# Mutating a nanobody against an Actinomyces DUF4406 protein

The target is a DUF4406 domain-containing protein from Actinomyces, possibly just one domain of it.

Target sequence: MRLYIAGPITGTDDFQAAFSNAAKDLREAGYDVRNPAAISPDAAMEKRRPRDTSWQMWMRVTTAMLATCDGVALLPGWRASRGAMVEADWAEAIGLPVMEIDDWLEERRYA

Starting nanobody, numbered sequentially rather than by an antibody scheme: QVQLVESGGGLVQPGRSLRLSCAASGYTLGLNVNAWYRQAPGKQRELVASIFWGGVTKYADSVKGRFTISRDNGKNTVYLQMNSLKPEDTAVYYCNVNRYDYWGQGTQVTVSS

Predicted complex (target, then binder):
């Protein structure tokens, strides 16, 4: 089962550590993981349309990654993240499960 | 528009059973953590039971062994089977979708000798 990690990036110091730590925990629990914070800016720029804002470019790139996943794992602070809210809504609209990181870990522990 | 409707509450004698239902419209319940909470007069709302996407369940210590949470995805409904009811279980029971601040109107459960 492949999980996409969603959470705050814009305006969040050290967000890469939060995403990497969550990815490590989920992988140790036996999930496959896609970490959007690991996408290189150069790779994202190759996908940018001329009229995209920075946010639009990143959302297009990260949504493409999300579309290959089976569920969404939410980082703490996700409610304040516009991108995470859009990703969670999109995932639910196509029938994908959405739970917080700790809920996914709890589910595997008691499975 | 998301709506949650609780039903199945009532007045019962101690030791009896009730089954609560929470039917959702405008949202697929089983894609998130679903929960039952309760609030007795003068007390804080407390978590009673939760069910995760994969079917794992968790319970408050005060209801373990007596209450069972379950989900029917075909009916988009979450249930709380309450057995061996005690006066201490008297409360308004609410269902909740953890991801959203969505709550039903609640259903009253009164356990009276």
């Amino acid at each position: 089962m492949r999980l996409y990690i969603a959470g705050p990036i814009t305006g969040t110091d050290d967000f890469q550590a939060a995403f990497s730590n969550a990815a490590k925990d989920l992988r140790e629990a036996g999930y496959d993981v896609r970490n959007p914070a690991a996408i290189s800016p150069d790779a994202a720029m190759e996908k940018r349309r001329p009229r995209d804002t920075s946010w639009q470019m990143w959302m297009r790139v990260t949504t493409a990654m999300l579309a290959t996943c089976d569920g969404v794992a939410l980082l703490p602070g996700w409610r304040a993240s516009r991108g995470a809210m859009v990703e969670a809504d999109w995932a639910e609209a196509i029938g994908l499960p959405v739970m917080e990181i700790d809920d996914w870990l709890e589910e595997r522990r008691y499975a | 528009q998301v709506q949650l409707v609780e039903s199945g509450g009532g007045l019962v004698q101690p030791g009896r059973s009730l089954r609560l239902s929470c039917a959702a419209s405008g949202y697929t319940l089983g894609l998130n953590v679903n929960a039952w909470y309760r609030q007795a007069p003068g007390k804080q709302r407390e978590l009673v039971a939760s069910i995760f996407w994969g079917g794992v369940t968790k319970y408050a210590d005060s209801v373990k062994g007596r209450f069972t949470i379950s989900r029917d995805n075909g009916k988009n409904t979450v249930y709380l089977q309450m057995n061996s009811l005690k006066p201490e279980d008297t409360a308004v029971y609410y269902c909740n979708v953890n991801r959203y601040d969505y709550w039903g109107q609640g259903t009253q459960v009164t356990v009276s000798s």

Every structure and outcome here reflects how a prediction model sees the interface, and none comes from an experiment.

## D101R

The starting nanobody is the first template, the design each mutant is built on and compared with. Its Asp101, in CDR3, has no steady target contact. With arginine there, predicted binding is far weaker, and the mutation is dropped. The model cannot place the mutant reliably, so contacts offer no explanation.

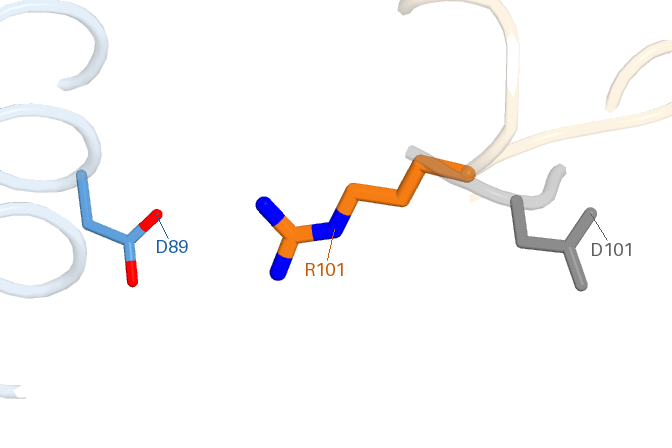
D101R laid onto the template's pose near target Asp89, with the old side chain gray, the new one orange and target residues blue. The close-ups each come from a single predicted structure, whose polar contacts are dashed; the discussion ignores those that don't recur across predictions.

## F52E

The binder's Phe52, in CDR2, rests against target Asp103, Glu106 and Glu107. Glutamate weakens predicted binding, so the template stays. The new negative charge sits near all three acids and probably repels them, while binder Asn32 and Val56 lose hydrogen bonds.

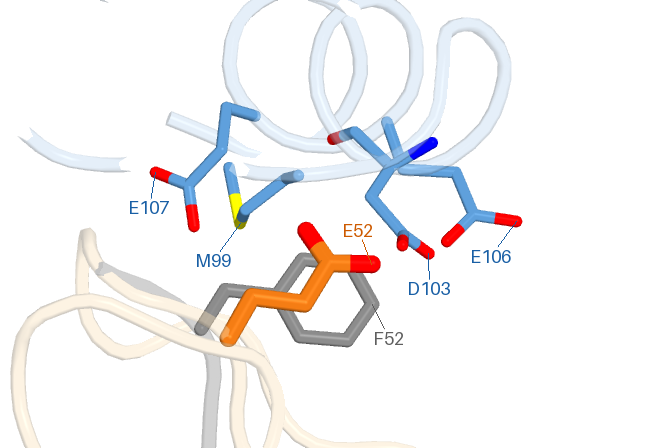
F52E with target Met99, Asp103, Glu106 and Glu107.

## L31M + F52Y

In CDR1, Leu31 touches target Glu92, Gly95 and Pro97 and forms a backbone hydrogen bond with Val98. Binder Phe52 faces the acidic patch. By the model, this mutant is much less likely to bind and is discarded. Its pose is uncertain, and neither mutation can be singled out.

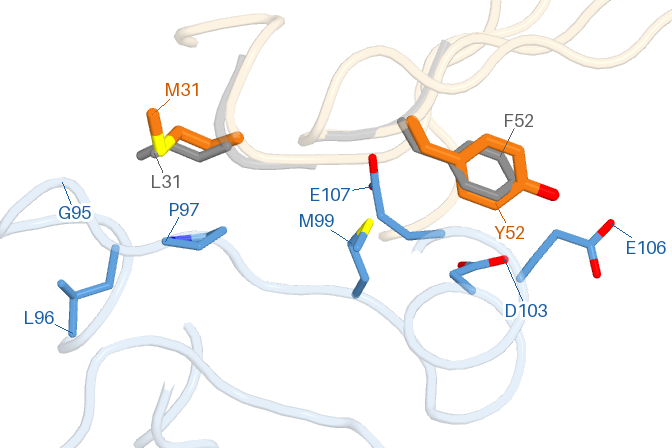
L31M + F52Y with target Gly95 to Pro97, Met99, Asp103, Glu106 and Glu107.

## N98S

Asn98 in CDR3 hydrogen-bonds to target Arg79 through its backbone. Serine leaves predicted binding about the same and is not adopted. The bond survives, as one might expect when it does not involve the side chain.

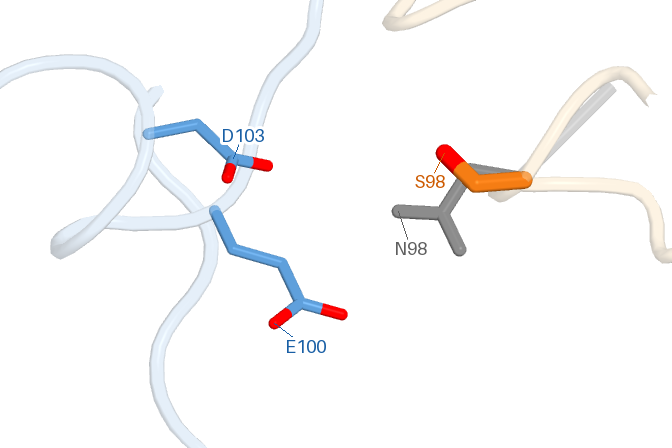
N98S with target Glu100 and Asp103.

## N32F + Y100R + D101R

The binder's Asn32, in CDR1, hydrogen-bonds to the backbone of target Val98. In CDR3, Tyr100 bonds to target Asp89 and Glu92, while Asp101 has no steady partner. Predicted binding is weaker, and the template holds. No dependable pose emerges to show why, though D101R was also unfavorable alone.

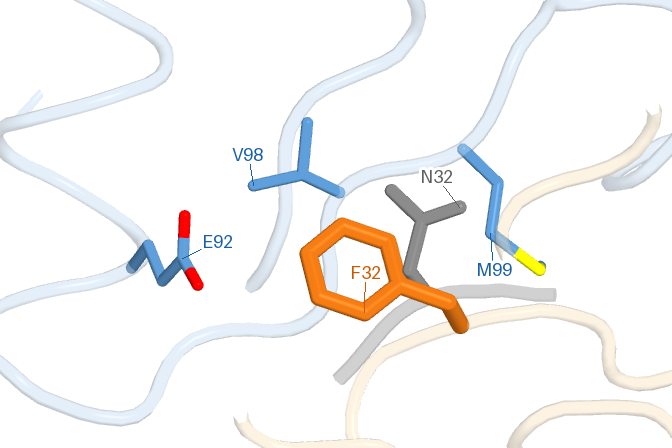
N32F with target Glu92, Val98 and Met99.

## N98K

Binder Asn98, with its backbone bond to target Arg79, now becomes lysine. Predicted binding is stronger, and this mutant becomes the template. Lys98 keeps the bond and adds salt bridges to target Glu100 and Asp103. Its length and positive charge probably supply what asparagine and serine could not.

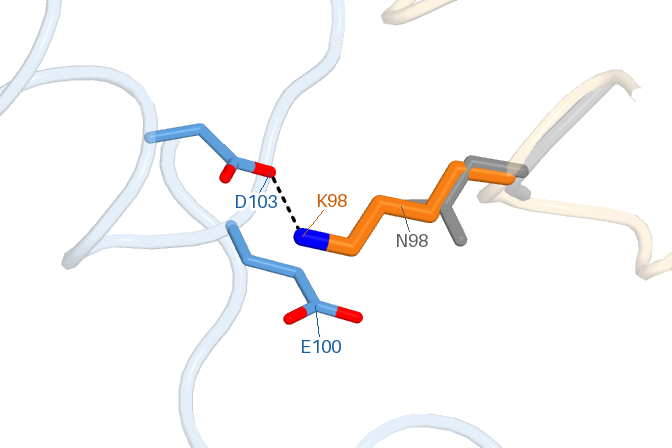
N98K with target Glu100 and Asp103.

## G54L + R99F

Gly54 in CDR2 makes a backbone hydrogen bond to target Glu107. Arg99 in CDR3 lies against target Trp78 and Ala88, hydrogen-bonds to Arg79 and Met85, and forms salt bridges with Asp89 and Glu92. The model finds this mutant far less likely to bind, so it is set aside. There is no reliable pose. Losing glycine's flexibility or arginine's polar bonds could each be responsible.

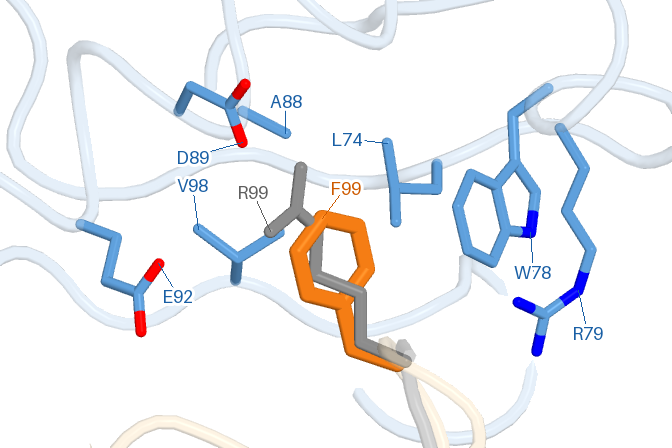
R99F with target Leu74, Trp78, Arg79, Ala88, Asp89, Glu92 and Val98.

## Y100G

The binder's Tyr100 leans on target Glu92 and hydrogen-bonds to it and to Asp89. Removing the side chain strengthens predicted binding, giving a new template. Gly100 has no steady contact, but binder Arg99 trades its packing against target Glu92 for Leu74. Extra room or flexibility may help the loop settle.

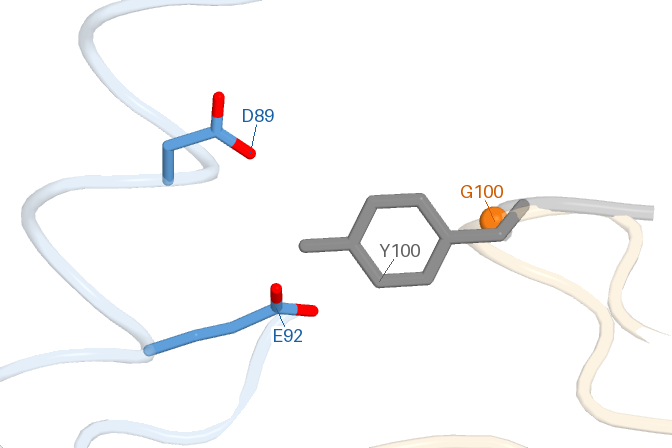
Y100G with target Asp89 and Glu92.

## N32F

Binder Asn32, still bonded to the backbone of target Val98, changes alone this time. Predicted binding hardly moves, and the template is retained. Phe32 lies against target Glu92 and Val98, and binder Thr28 gains a backbone bond to Glu92. Meanwhile, binder Arg99 loses touch with target Leu74 and Ala88 and gives up its Glu92 salt bridge, so gains and losses may cancel.

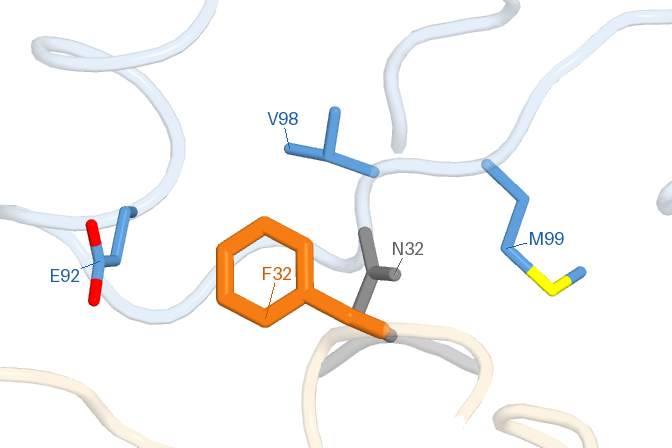
N32F with target Glu92, Val98 and Met99.

## F52L + D101R

Binder Phe52 covers target Asp103, Glu106 and Glu107, and binder Asp101 just grazes target Arg79. The mutant is about as likely to bind, by the model, and is not kept. Leu52 reaches the same acids, suggesting that a ring is unnecessary. Arg101 finds no steady partner, and the contacts do not explain why it is now tolerated.

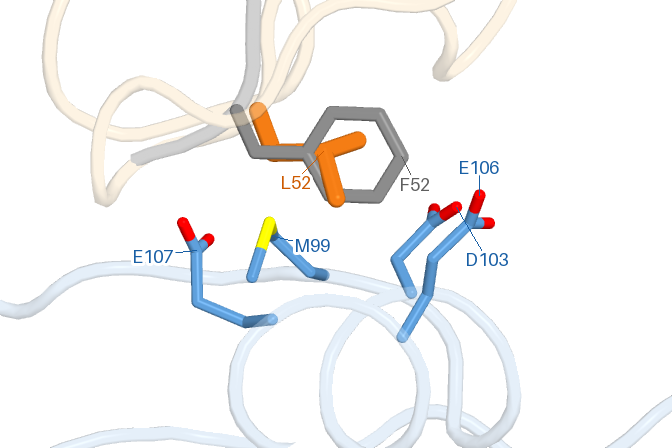
F52L with target Met99, Asp103, Glu106 and Glu107.

## F52L + R99Y

Leucine again replaces binder Phe52 at the acidic patch. Binder Arg99 occupies a pocket lined by target Leu74, Trp78, Ala88 and Val98, with salt bridges to Asp89 and Glu92. Predicted binding is stronger, and both mutations enter the template.

Leu52 adds contact with target Met99. Tyr99 fills the pocket and hydrogen-bonds to target Asp89 and the Met85 backbone, while binder Asn32 switches its bond from Val98 to Glu92. A ring with a polar tip plausibly suits this partly greasy, partly acidic site, though the two mutations are not separated here.

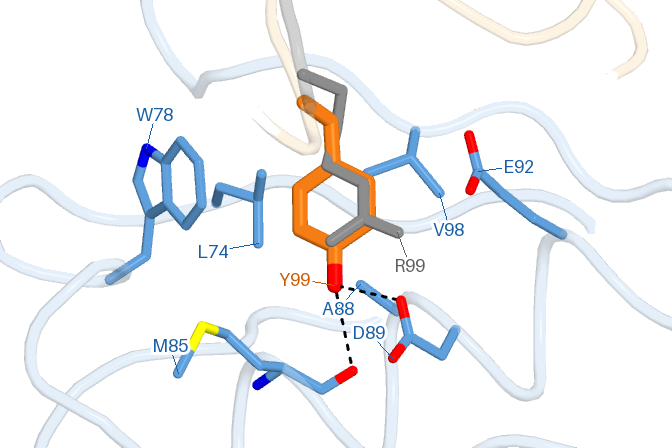
R99Y with target Leu74, Trp78, Met85, Ala88, Asp89, Glu92 and Val98.

## L29F

Leu29 in CDR1 makes no steady contact with the target. Phenylalanine gives weaker predicted binding and is rejected. It makes no steady contact either, and binder Tyr99 stops packing against target Asp89. Any effect is probably indirect, perhaps through loop shape.

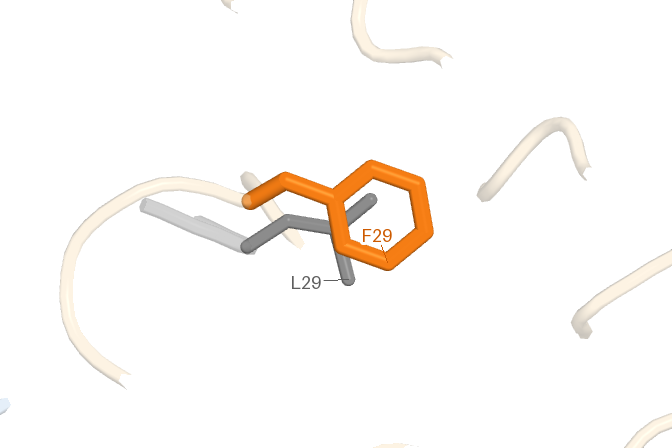
L29F, with no target residue close enough to draw.

## V56M

Val56 in CDR2 nestles against target Glu107 and Tyr110, its backbone bonded to Glu107. Predicted binding falls sharply with methionine, so valine stays. Met56 keeps the bond and Tyr110 but packs against Glu106 instead of Glu107. Binder Leu52 loses target Glu106, and binder Asp101 no longer packs against target Arg79. The longer side chain may crowd this edge of the interface.

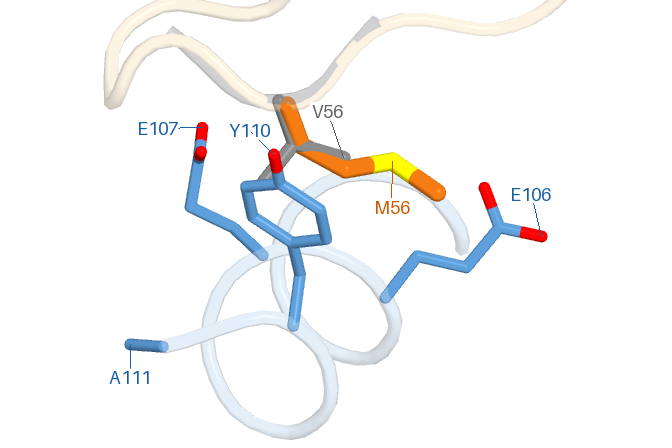
V56M with target Glu106, Glu107, Tyr110 and Ala111.

## Y27R + L52K + Y99H

Tyr27 in CDR1 touches and hydrogen-bonds to target Glu92. Binder Leu52 spans target Met99 and the acidic patch, and binder Tyr99 fills the Trp78 pocket. Predicted binding is much weaker, and none of these is kept.

Arg27 and Lys52 gain salt bridges to target Glu92 and Glu106, respectively. His99, however, touches only target Trp78, Ala88 and Val98 and lacks tyrosine's hydrogen bonds. The emptier pocket may outweigh the new charge pairs, but the blame cannot be divided.

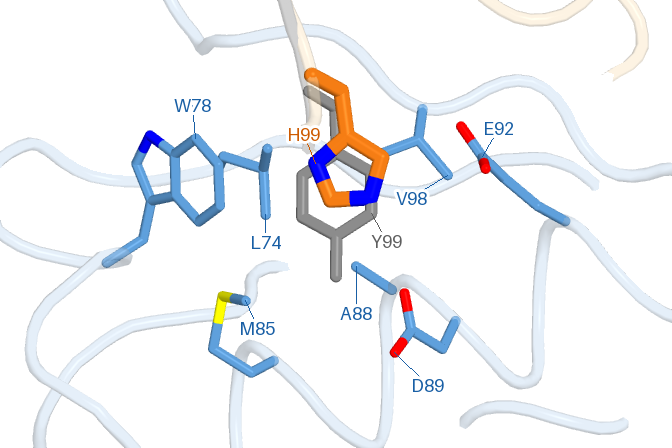
Y99H with target Leu74, Trp78, Met85, Ala88, Asp89, Glu92 and Val98.

## N32F + V33P + D101R

In CDR1, Asn32 hydrogen-bonds to target Glu92, and Val33 touches target Met99 and Asp103. Binder Asp101 now forms a salt bridge with target Arg79. By the model, the mutant is more likely to bind, and it takes over as the template.

Phe32 rests on target Glu92 and Val98, Pro33 keeps Met99, and Arg101 only brushes Arg79. Binder Lys98 now pairs with target Asp89 and Glu92 and leaves Glu100, while binder Lys58 moves its salt bridge from Glu106 to Asp103. The gain may come from this wider rearrangement, with no single mutation shown to cause it.

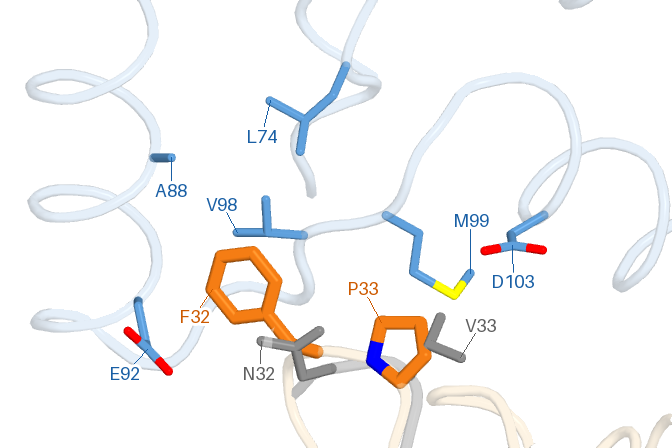
N32F + V33P with target Leu74, Ala88, Glu92, Val98, Met99 and Asp103.

## G54R + K58R

Binder Gly54 bonds to target Glu107 through its backbone. Lys58, also in CDR2, pairs with target Asp103 and touches Glu106. Predicted binding is essentially unchanged, as is the template. Arg54 keeps the bond and lies along Glu107, and Arg58 adds a salt bridge to Glu106. Such contacts may be worth little when they compete with water.

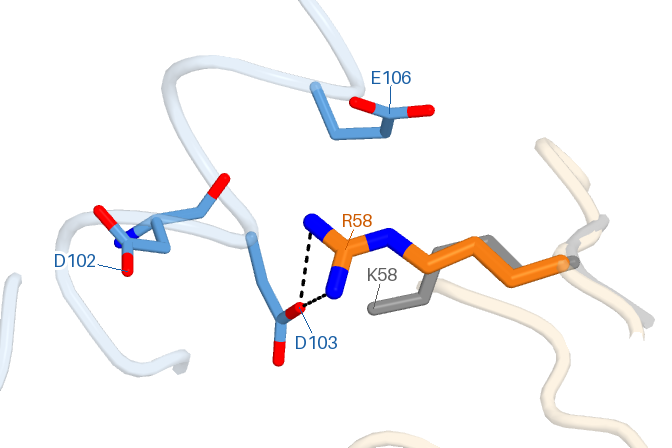
K58R with target Asp102, Asp103 and Glu106.

## Y99R

In this template, the binder's Tyr99 has shifted to lie against target Trp78, Met99 and Glu100, with hydrogen bonds to Arg79, Asp103 and the Glu100 backbone. Restoring arginine makes predicted binding far weaker, so tyrosine remains.

Arg99 keeps the Arg79 bond and forms salt bridges with target Asp89 and Glu92, but the ring's packing is gone. Binder Tyr27 and Lys58 also lose their bonds to target Glu92 and Asp103, respectively. This lone mutation shows that tyrosine matters here, probably by combining packing with hydrogen bonding.

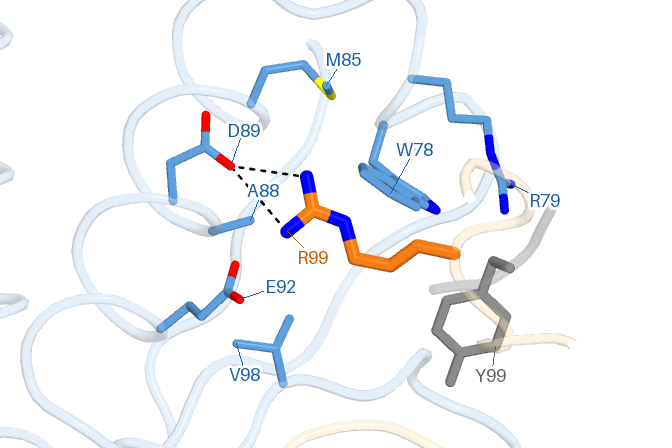
Y99R with target Trp78, Arg79, Met85, Ala88, Asp89, Glu92 and Val98.

## K58R + K98N + R101I

Binder Lys58 pairs with target Asp103, Lys98 with target Asp89 and Glu92, and Arg101 skims target Arg79. The model sees little difference in the likelihood of binding, so the template stands. Arg58 holds on to Asp103, while Asn98 forfeits the salt bridges. Ile101 settles against target Trp78 and Arg79, and binder Thr28 takes over Tyr27's hydrogen bonding to target Glu92. These gains may offset the lost charge.

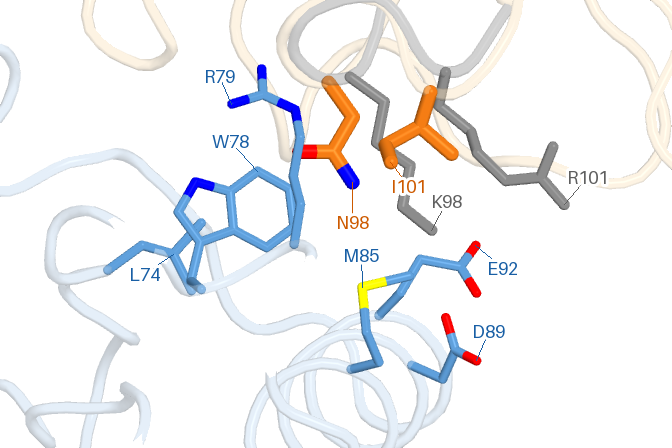
K98N + R101I with target Leu74, Trp78, Arg79, Met85, Asp89 and Glu92.

## The final design

The best design carries N32F + V33P + F52L + N98K + R99Y + Y100G + D101R. Its predicted binding is far stronger than the starting nanobody's, and the model is confident of the interface.

Final sequence: QVQLVESGGGLVQPGRSLRLSCAASGYTLGLFPNAWYRQAPGKQRELVASILWGGVTKYADSVKGRFTISRDNGKNTVYLQMNSLKPEDTAVYYCNVKYGRYWGQGTQVTVSS

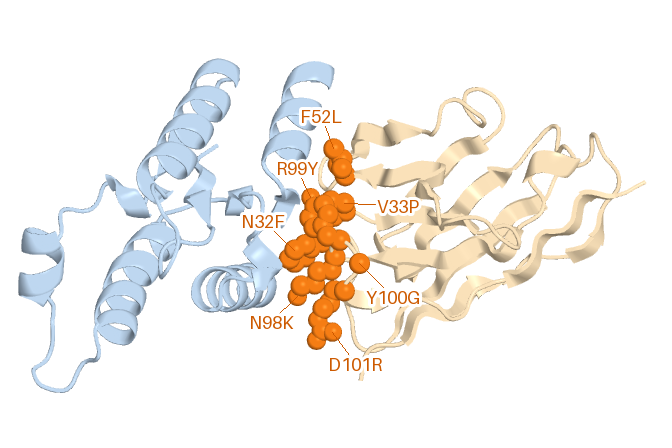
The final complex, with the target pale blue, the binder pale orange and side chains that differ from the start as orange spheres.

## What this target wants

The predictions favor hydrophobic contact along the target's Pro97 to Met99 stretch, with polar partners for the surrounding acids. Binder Leu31, Phe32, Pro33 and Trp53 cover that stretch. Leu31 also pairs with the backbone of target Val98, and Tyr27 bonds to target Glu92.

In CDR3, the model prefers tyrosine at 99, beside target Trp78, and glycine over tyrosine at 100. Lysine at 98 helps by reaching target acids, although its loss can apparently be offset. Position 101 depends on context.

In CDR2, the predictions favor leucine or phenylalanine at 52, a backbone bond from 54 to target Glu107, compact valine at 56 against target Tyr110, and a positive side chain at 58 near target Asp103. They argue against glutamate at 52, methionine at 56, phenylalanine at 29, and trading the packing of Tyr99 for salt bridges.